Researcher: The target is an NfeD-like C-terminal domain-containing protein from Pseudonocardiaceae.

Target sequence: MRAVDRSGAPDDPADPPVREPGRPRRTGAAEQATVHTMHADGSVTLLSDGGVLFDAGAAAVAEGGWRALRPGQRVTVLRRGRVVVAVVHPV

Starting nanobody, numbered sequentially like the target: QVQLVESGGGLVQPGGRLRLSCAASGFTSRILSMQWYRQSPGTERELVAAIAISSGSTDYGDSVKGRFTISRDNAKTTVYLEMNSLKPEDTATYYCSAIDRLGNYWGRGTQVTVSS

Computed backbone of the complex, before any changes:
């Protein structure tokens, strides 16, 4: 069940921009995060250690081999540019 | 009922300073983080600052780094945004946001106007 409530608020922060074809030389930067919400479509909303919500797509979740992710669970996030490419076990 | 109340907005000259406050109440779950966002007419809403309530870890938008500071009170129910060296481009409605296990919640916003 999606728990996001938009009542009385401005629009949600925009999703990360679609990653354009170019790539930075440094990819896969490890980042720790906490699961906020697992969505029915297999995607997940995560909370950064600095307190910002961001999304990882179903493909990124599948890359980590997860059957399910639960609120409060710690994960490692791998990015290529601004795009999350994998959600894996925490370090 | 969950409530986020912003205060401290107003009109200030370029180079001035303001301190915004956001008081949270009515949460039945632990608040995980609180944030400030802003939006001016014709632009997309942008992150200004965020703080993870338990750890105190912070994040800032690129345009405000070094000028703005987010902090929290000891009770961890109020966050502040100390805004220094204000510029006309900081003019916007500033929104407080909070995240708990159940969702993401928003205040009504407070106007900050930086103009001579």
């Amino acid at each position: 069940m999606r728990a996001v409530d938009r009542s009385g608020a401005p629009d949600d922060p925009a999703d990360p921009p679609v990653r354009e074809p170019g790539r930075p030389r440094r990819t896969g930067a490890a980042e720790q995060a906490t699961v906020h919400t697992m969505h029915a479509d297999g995607s997940v909303t995560l909370l950064s250690d600095g307190g910002v919500l961001f999304d990882a797509g179903a493909a990124a979740v599948a890359e980590g081999g997860w059957r399910a992710l639960r609120p409060g669970q710690r994960v490692t996030v791998l990015r290529r540019g601004r795009v999350v490419v994998a959600v894996v076990h925490p370090v | 009922q969950v409530q986020l109340v912003e205060s401290g907005g107003g009109l200030v000259q370029p180079g001035g300073r303001l301190r915004l406050s956001c008081a949270a109440s009515g949460f039945t779950s632990r608040i995980l983080s609180m944030q400030w966002y802003r939006q001016s007419p014709g632009t997309e809403r942008e992150l200004v600052a965020a703080i993870a309530i338990s750890s105190g870890s912070t994040d800032y938008g690129d345009s405000v780094k070094g000028r703005f500071t987010i902090s929290r009170d000891n009770a961890k129910t109020t966050v502040y945004l100390e805004m220094n060296s204000l510029k006309p481009e900081d003019t916007a409605t500033y929104y407080c946001s909070a995240i708990d296990r159940l969702g993401n919640y928003w205040g009504r916003g407070t106007q900050v106007t930086v103009s001579s």

Modeller: All structures and outcomes here are computed predictions, assessed where the two proteins meet, and none is measured.

Researcher: How does the D59A variant stack up against the starting nanobody on binding?

Modeller: Far behind it, in the prediction. The binder's D59, in CDR2, only grazes target G50 and V52, yet with alanine there is no reliable bound pose. The aspartate's charge or reach may matter, though such light contacts don't explain so large a loss.

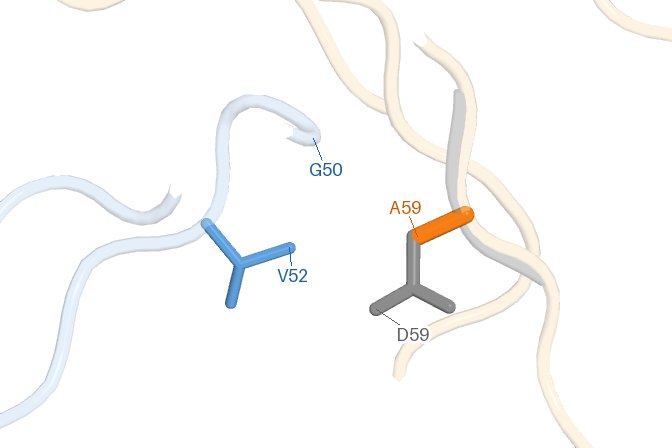
D59A near target G50 and V52, with the old side chain gray, the new one orange and target residues blue. The close-ups each come from a single predicted structure, whose polar contacts are dashed; some don't hold up in repeat predictions, and the text doesn't count them.

Researcher: If I99V were made, would binding suffer?

Modeller: No, predicted binding improves. In CDR3, I99 rests against target H36 and L53. Valine, one carbon smaller, keeps only the L53 contact, and the pose shifts. Perhaps the shorter hydrophobic side chain lets the nanobody settle more comfortably. This variant becomes the parent sequence.

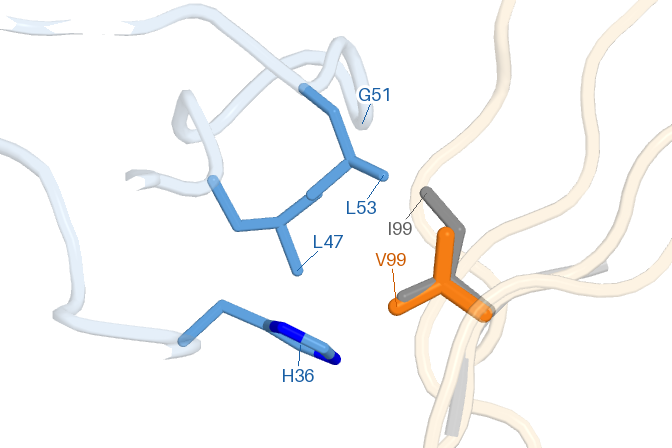
I99V with target H36, L47, G51 and L53.

Researcher: Does a variant with L32W and N104Q bind more tightly or more loosely than the parent sequence?

Modeller: More tightly, as modelled. In CDR1, L32 lies against target L47, whereas tryptophan also covers target H36 and P71. Position 104 in CDR3 stays against target L53. The pose adjusts, and the binder's S33 gains contact with target L47. A broad aromatic ring plausibly suits that patch, but the credit belongs to the pair, and both changes carry forward.

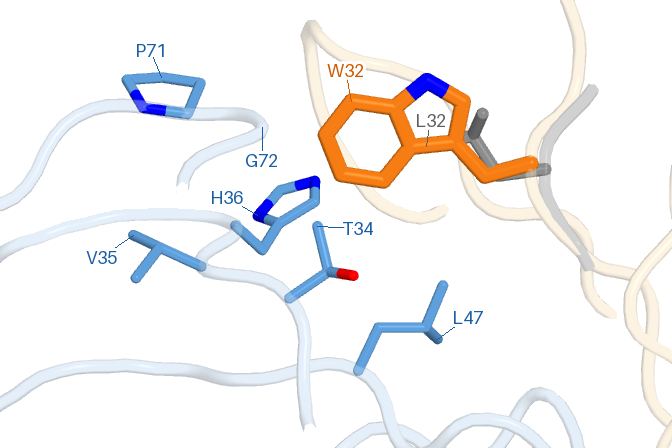
L32W with target T34, V35, H36, L47, P71 and G72.

Researcher: How do S33L and I51S together compare with the parent sequence?

Modeller: They are predicted to fall far behind, with no dependable pose. S33 in CDR1 nestles against target L47 and G51 and hydrogen-bonds to the G51 backbone. Leucine is bulkier and has no hydroxyl to offer. I51 in CDR2 only brushes target G50 and G51, although serine there could weaken the nanobody's own packing. Either change could be responsible.

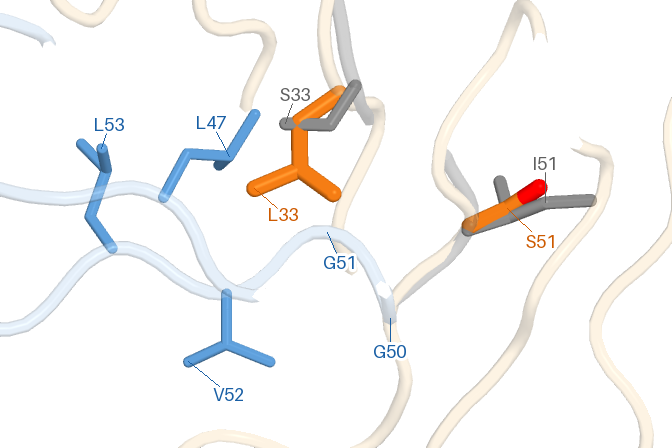
S33L and I51S with target L47 and G50 through L53.

Researcher: Would binding suffer with S57N and Q104F?

Modeller: Yes, predicted binding drops sharply, and no convincing complex forms. S57 in CDR2 sits at the fringe of target D49 and G50, while Q104 leans on target L53. Both replacements add bulk, and phenylalanine also removes a polar amide, but this variant cannot separate their effects.

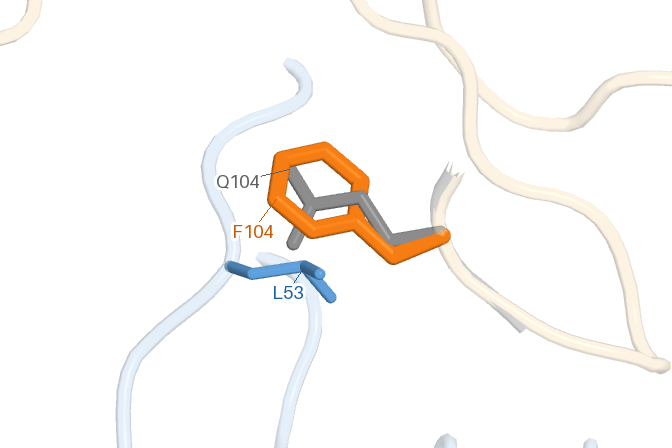
Q104F beside target L53.

Researcher: Is binding tighter or looser with W32S and A50D?

Modeller: Much looser, by prediction, with no trustworthy pose. Serine gives up the ring that spans target H36, L47 and P71. Meanwhile A50 in CDR2 fits against target G51, where aspartate would press a charge close to the backbone. Both could plausibly hurt.

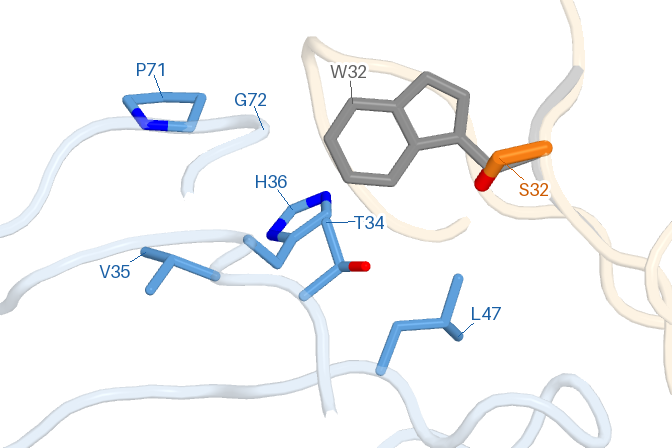
W32S with target T34, V35, H36, L47, P71 and G72.

Researcher: Where does V99T stand against the parent sequence?

Modeller: Far behind in the model, which finds no reliable pose. Threonine has nearly valine's shape but swaps a methyl for a hydroxyl. Since V99 sits against the hydrophobic target L53, the likely problem is burying a polar group without a partner.

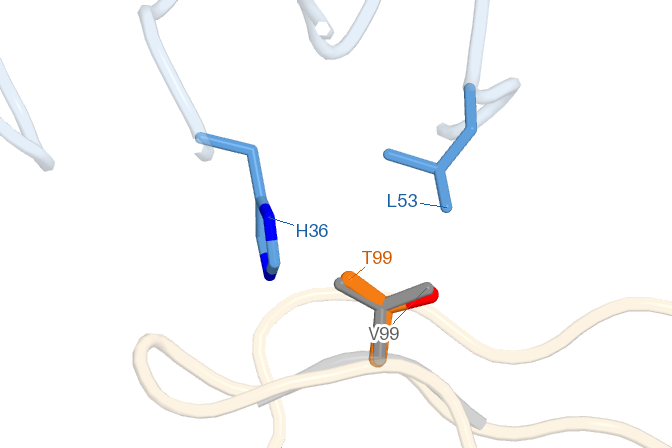
V99T near target H36 and L53.

Researcher: Would D100L cost any binding?

Modeller: Yes, it is expected to weaken binding. This CDR3 residue hydrogen-bonds to target H36 through its own backbone, and leucine preserves that bond. The binder's A50 even gains contact with target V52, so the contacts don't account for the decline. Aspartate may help shape the loop or suit the solvent better.

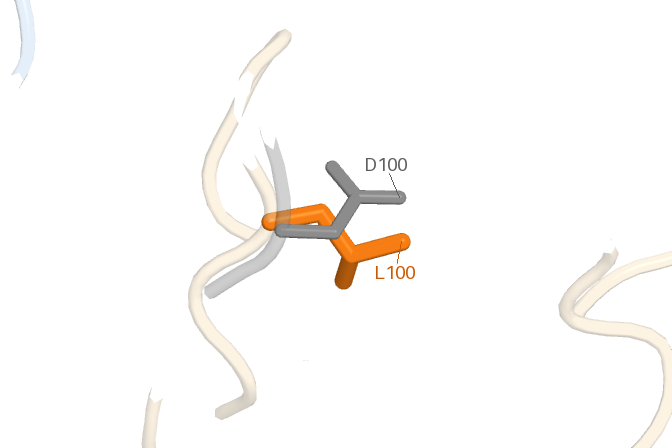
D100L, with the old binder laid onto the new pose.

Researcher: Do S33Y and Q35T together tighten or loosen binding?

Modeller: They loosen predicted binding greatly, leaving no credible pose. The binder's S33 and Q35, both in CDR1, each hydrogen-bond to the backbone of target G51. A glycine leaves its backbone accessible to well-placed polar groups. Tyrosine may be too large to fit there and threonine too short to reach, though neither is tested alone.

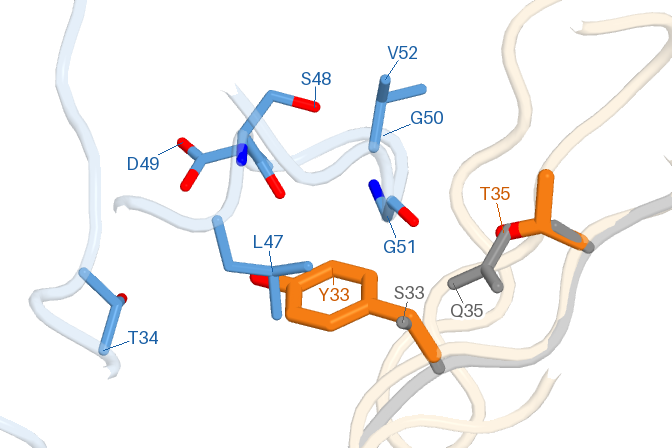
S33Y and Q35T with target T34 and L47 through V52.

Researcher: How does a variant with Q35W and D59W stack up?

Modeller: It is computed to trail the parent sequence badly, without a dependable pose. Q35 supplies a hydrogen bond to target G51, and D59 by now rests on target G50 and V52. Two large rings replacing these polar side chains probably crowd that stretch of the target.

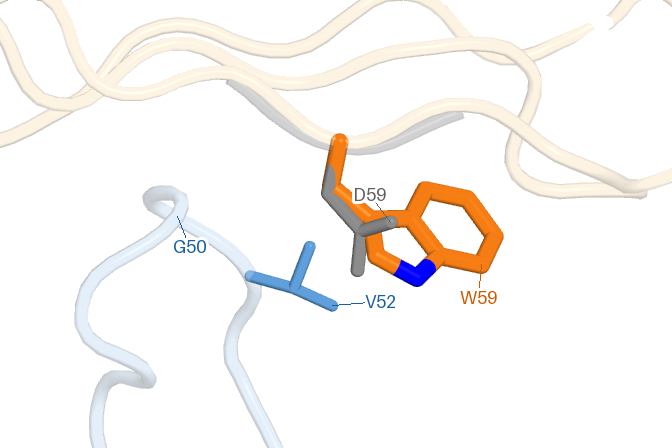
D59W beside target G50 and V52.

Researcher: If I51R and T58S were made, would binding suffer?

Modeller: Yes, modelled binding weakens. Both CDR2 positions are marginal before and after, with 51 skimming target G50 and G51, and 58 skimming G50. The pose shifts, but these contacts offer no clear explanation. The changes may act indirectly, by altering how CDR2 is supported.

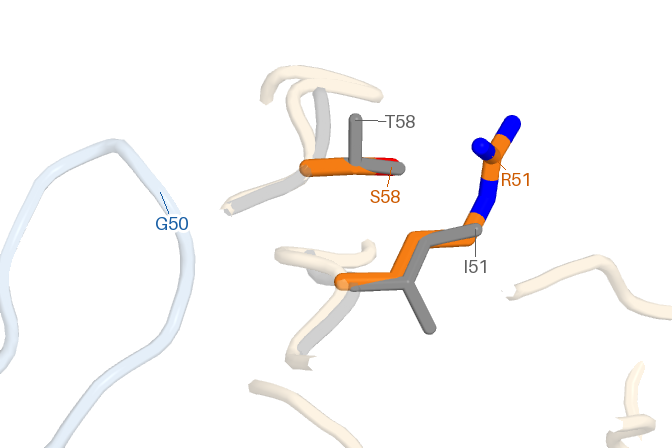
I51R and T58S near target G50.

Researcher: Does the variant with D59E and G103A bind more tightly or more loosely?

Modeller: More tightly than the parent sequence, according to the prediction. E59 keeps aspartate's contacts with target G50 and V52 and adds a hydrogen bond to target S48. Position 103 in CDR3 hardly reaches target H36 either way. Glutamate's extra length is an appealing explanation, but alanine could also help by stiffening the loop. Both changes join the parent sequence.

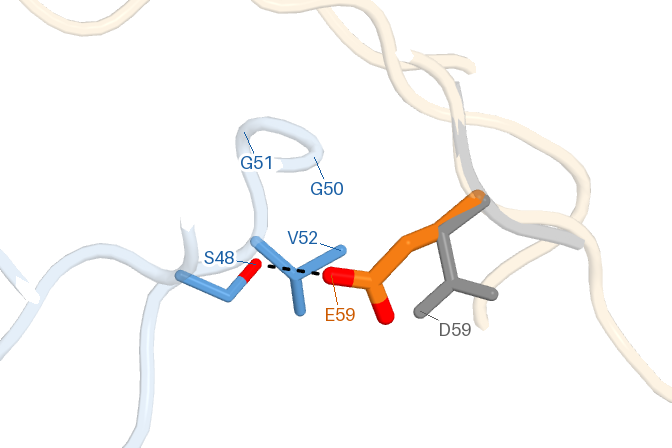
D59E with target S48, G50, G51 and V52.

Researcher: How do S33D and Q104T fare against that new parent sequence?

Modeller: They rank far behind on predicted binding, and no convincing pose emerges. Aspartate puts a charge where serine fits against target L47 and bonds to the G51 backbone. Threonine shortens and branches the side chain that meets target L53. The loss could come from either or both.

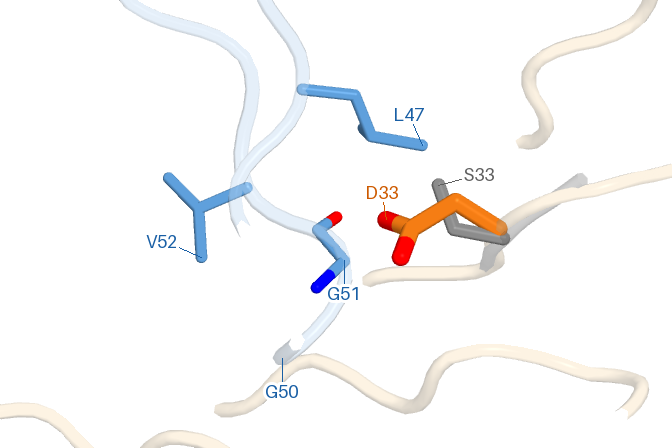
S33D with target L47, G50, G51 and V52.

Researcher: Would I51L with V99L hurt binding?

Modeller: Yes, severely in the prediction, despite some new contacts. The binder's L51 forms a backbone-to-backbone hydrogen bond with target G50, which I51 only grazes, and L99 touches target H36 as well as L53. However, the pose shifts and Q104 loses its hold on target L53. The result fits the idea that extra bulk at 99 is unwelcome, though the change at 51 may contribute.

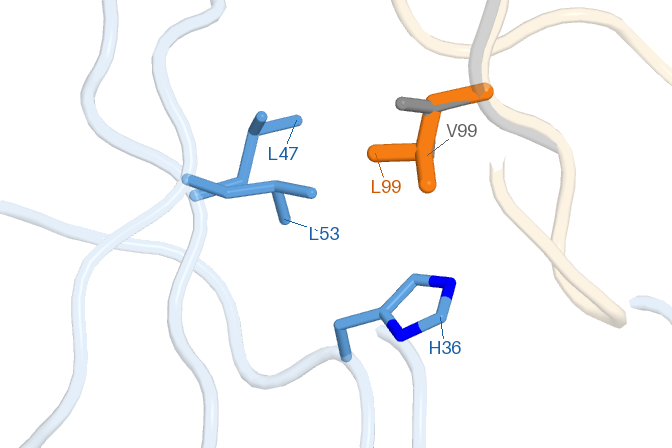
V99L with target H36, L47 and L53.

Researcher: With Q104F alone, is binding tighter or looser?

Modeller: Far looser, as computed, with no reliable pose. Phenylalanine might seem a natural partner for target L53, but its rigid ring may not fit where the flexible glutamine does. This change is damaging by itself here, so it could also account for the earlier loss alongside S57N.

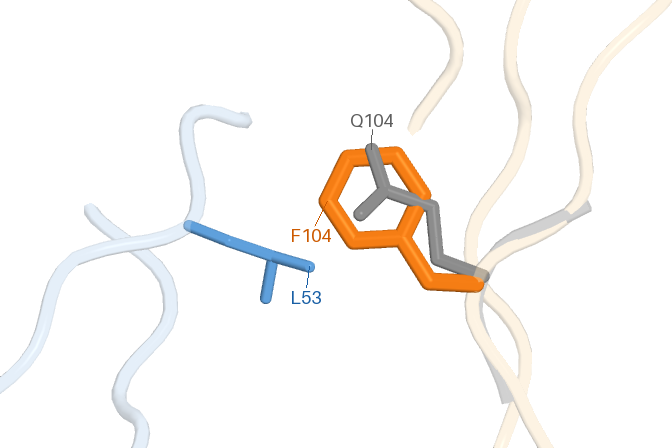
The single change Q104F beside target L53.

Researcher: How does a variant with S57Y and D100E compare with the parent sequence?

Modeller: It lands far behind in predicted binding. Y57 lies against target D49 and G50, which serine only brushes, but E100 loses the backbone hydrogen bond to target H36 and scarcely touches it. As the pose shifts, the binder's A52 meets target G50 and E59 bonds to that glycine's backbone. Yet W32 loses target H36, S33 loses target L47, and A50 loses target G51. The gains around CDR2 apparently fail to repay the losses elsewhere.

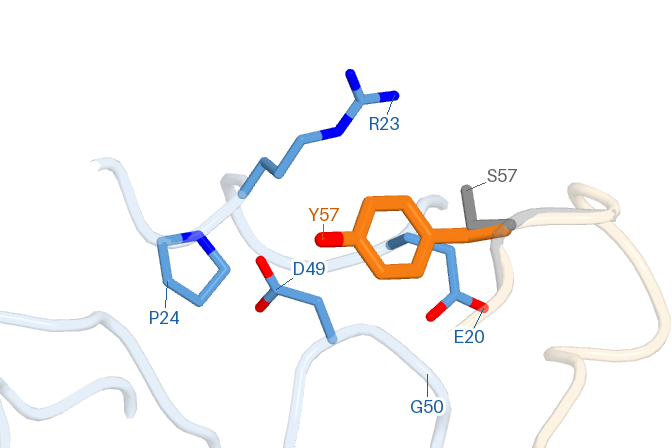
S57Y with target E20, R23, P24, D49 and G50.

Researcher: Which design is best overall?

Modeller: The one carrying L32W, D59E, I99V, G103A and N104Q. It is predicted to bind far better than the starting nanobody, with moderate confidence in its interface.

Final sequence: QVQLVESGGGLVQPGGRLRLSCAASGFTSRIWSMQWYRQSPGTERELVAAIAISSGSTEYGDSVKGRFTISRDNAKTTVYLEMNSLKPEDTATYYCSAVDRLAQYWGRGTQVTVSS

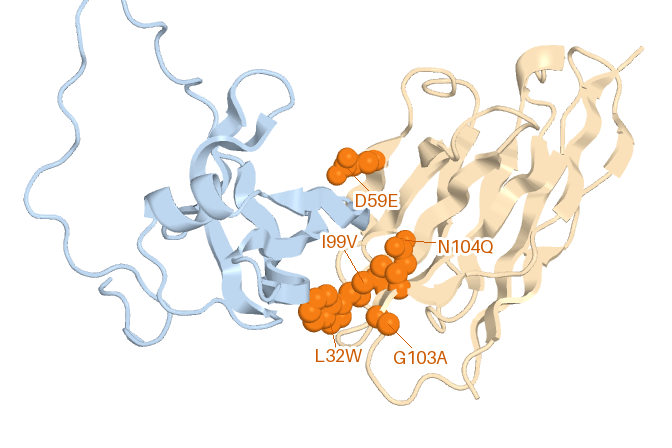
The final complex, with the target pale blue, the binder pale orange and side chains that differ from the start as orange spheres.

Researcher: What does this target want from a binder?

Modeller: The predictions favor a close fit around target L47 through L53, where two strands flank the D49–G50 loop, extending to target H36.

In CDR1, they favor a broad aromatic at 32, with tryptophan covering target T34, H36, L47 and P71. A small serine at 33 and a longer glutamine at 35 hydrogen-bond to the target's G51 backbone. In CDR2, a small alanine at 50 fits against that same glycine, and glutamate at 59 reaches target S48 while resting on G50 and V52. The binder's own framework L47 also meets target V52.

In CDR3, they favor a compact hydrophobic valine at 99 and a flexible glutamine at 104, both against target L53. Aspartate is preferred at 100, whose backbone bonds to target H36.

The clearest things to avoid, each seen as a single change, are alanine at 59, polar threonine at 99, leucine at 100 and phenylalanine at 104. Paired changes also caution against bulk or charge near target G51 and against replacing the binder's I51. Added contacts alone are a poor guide, since several variants gain them and still lose predicted binding.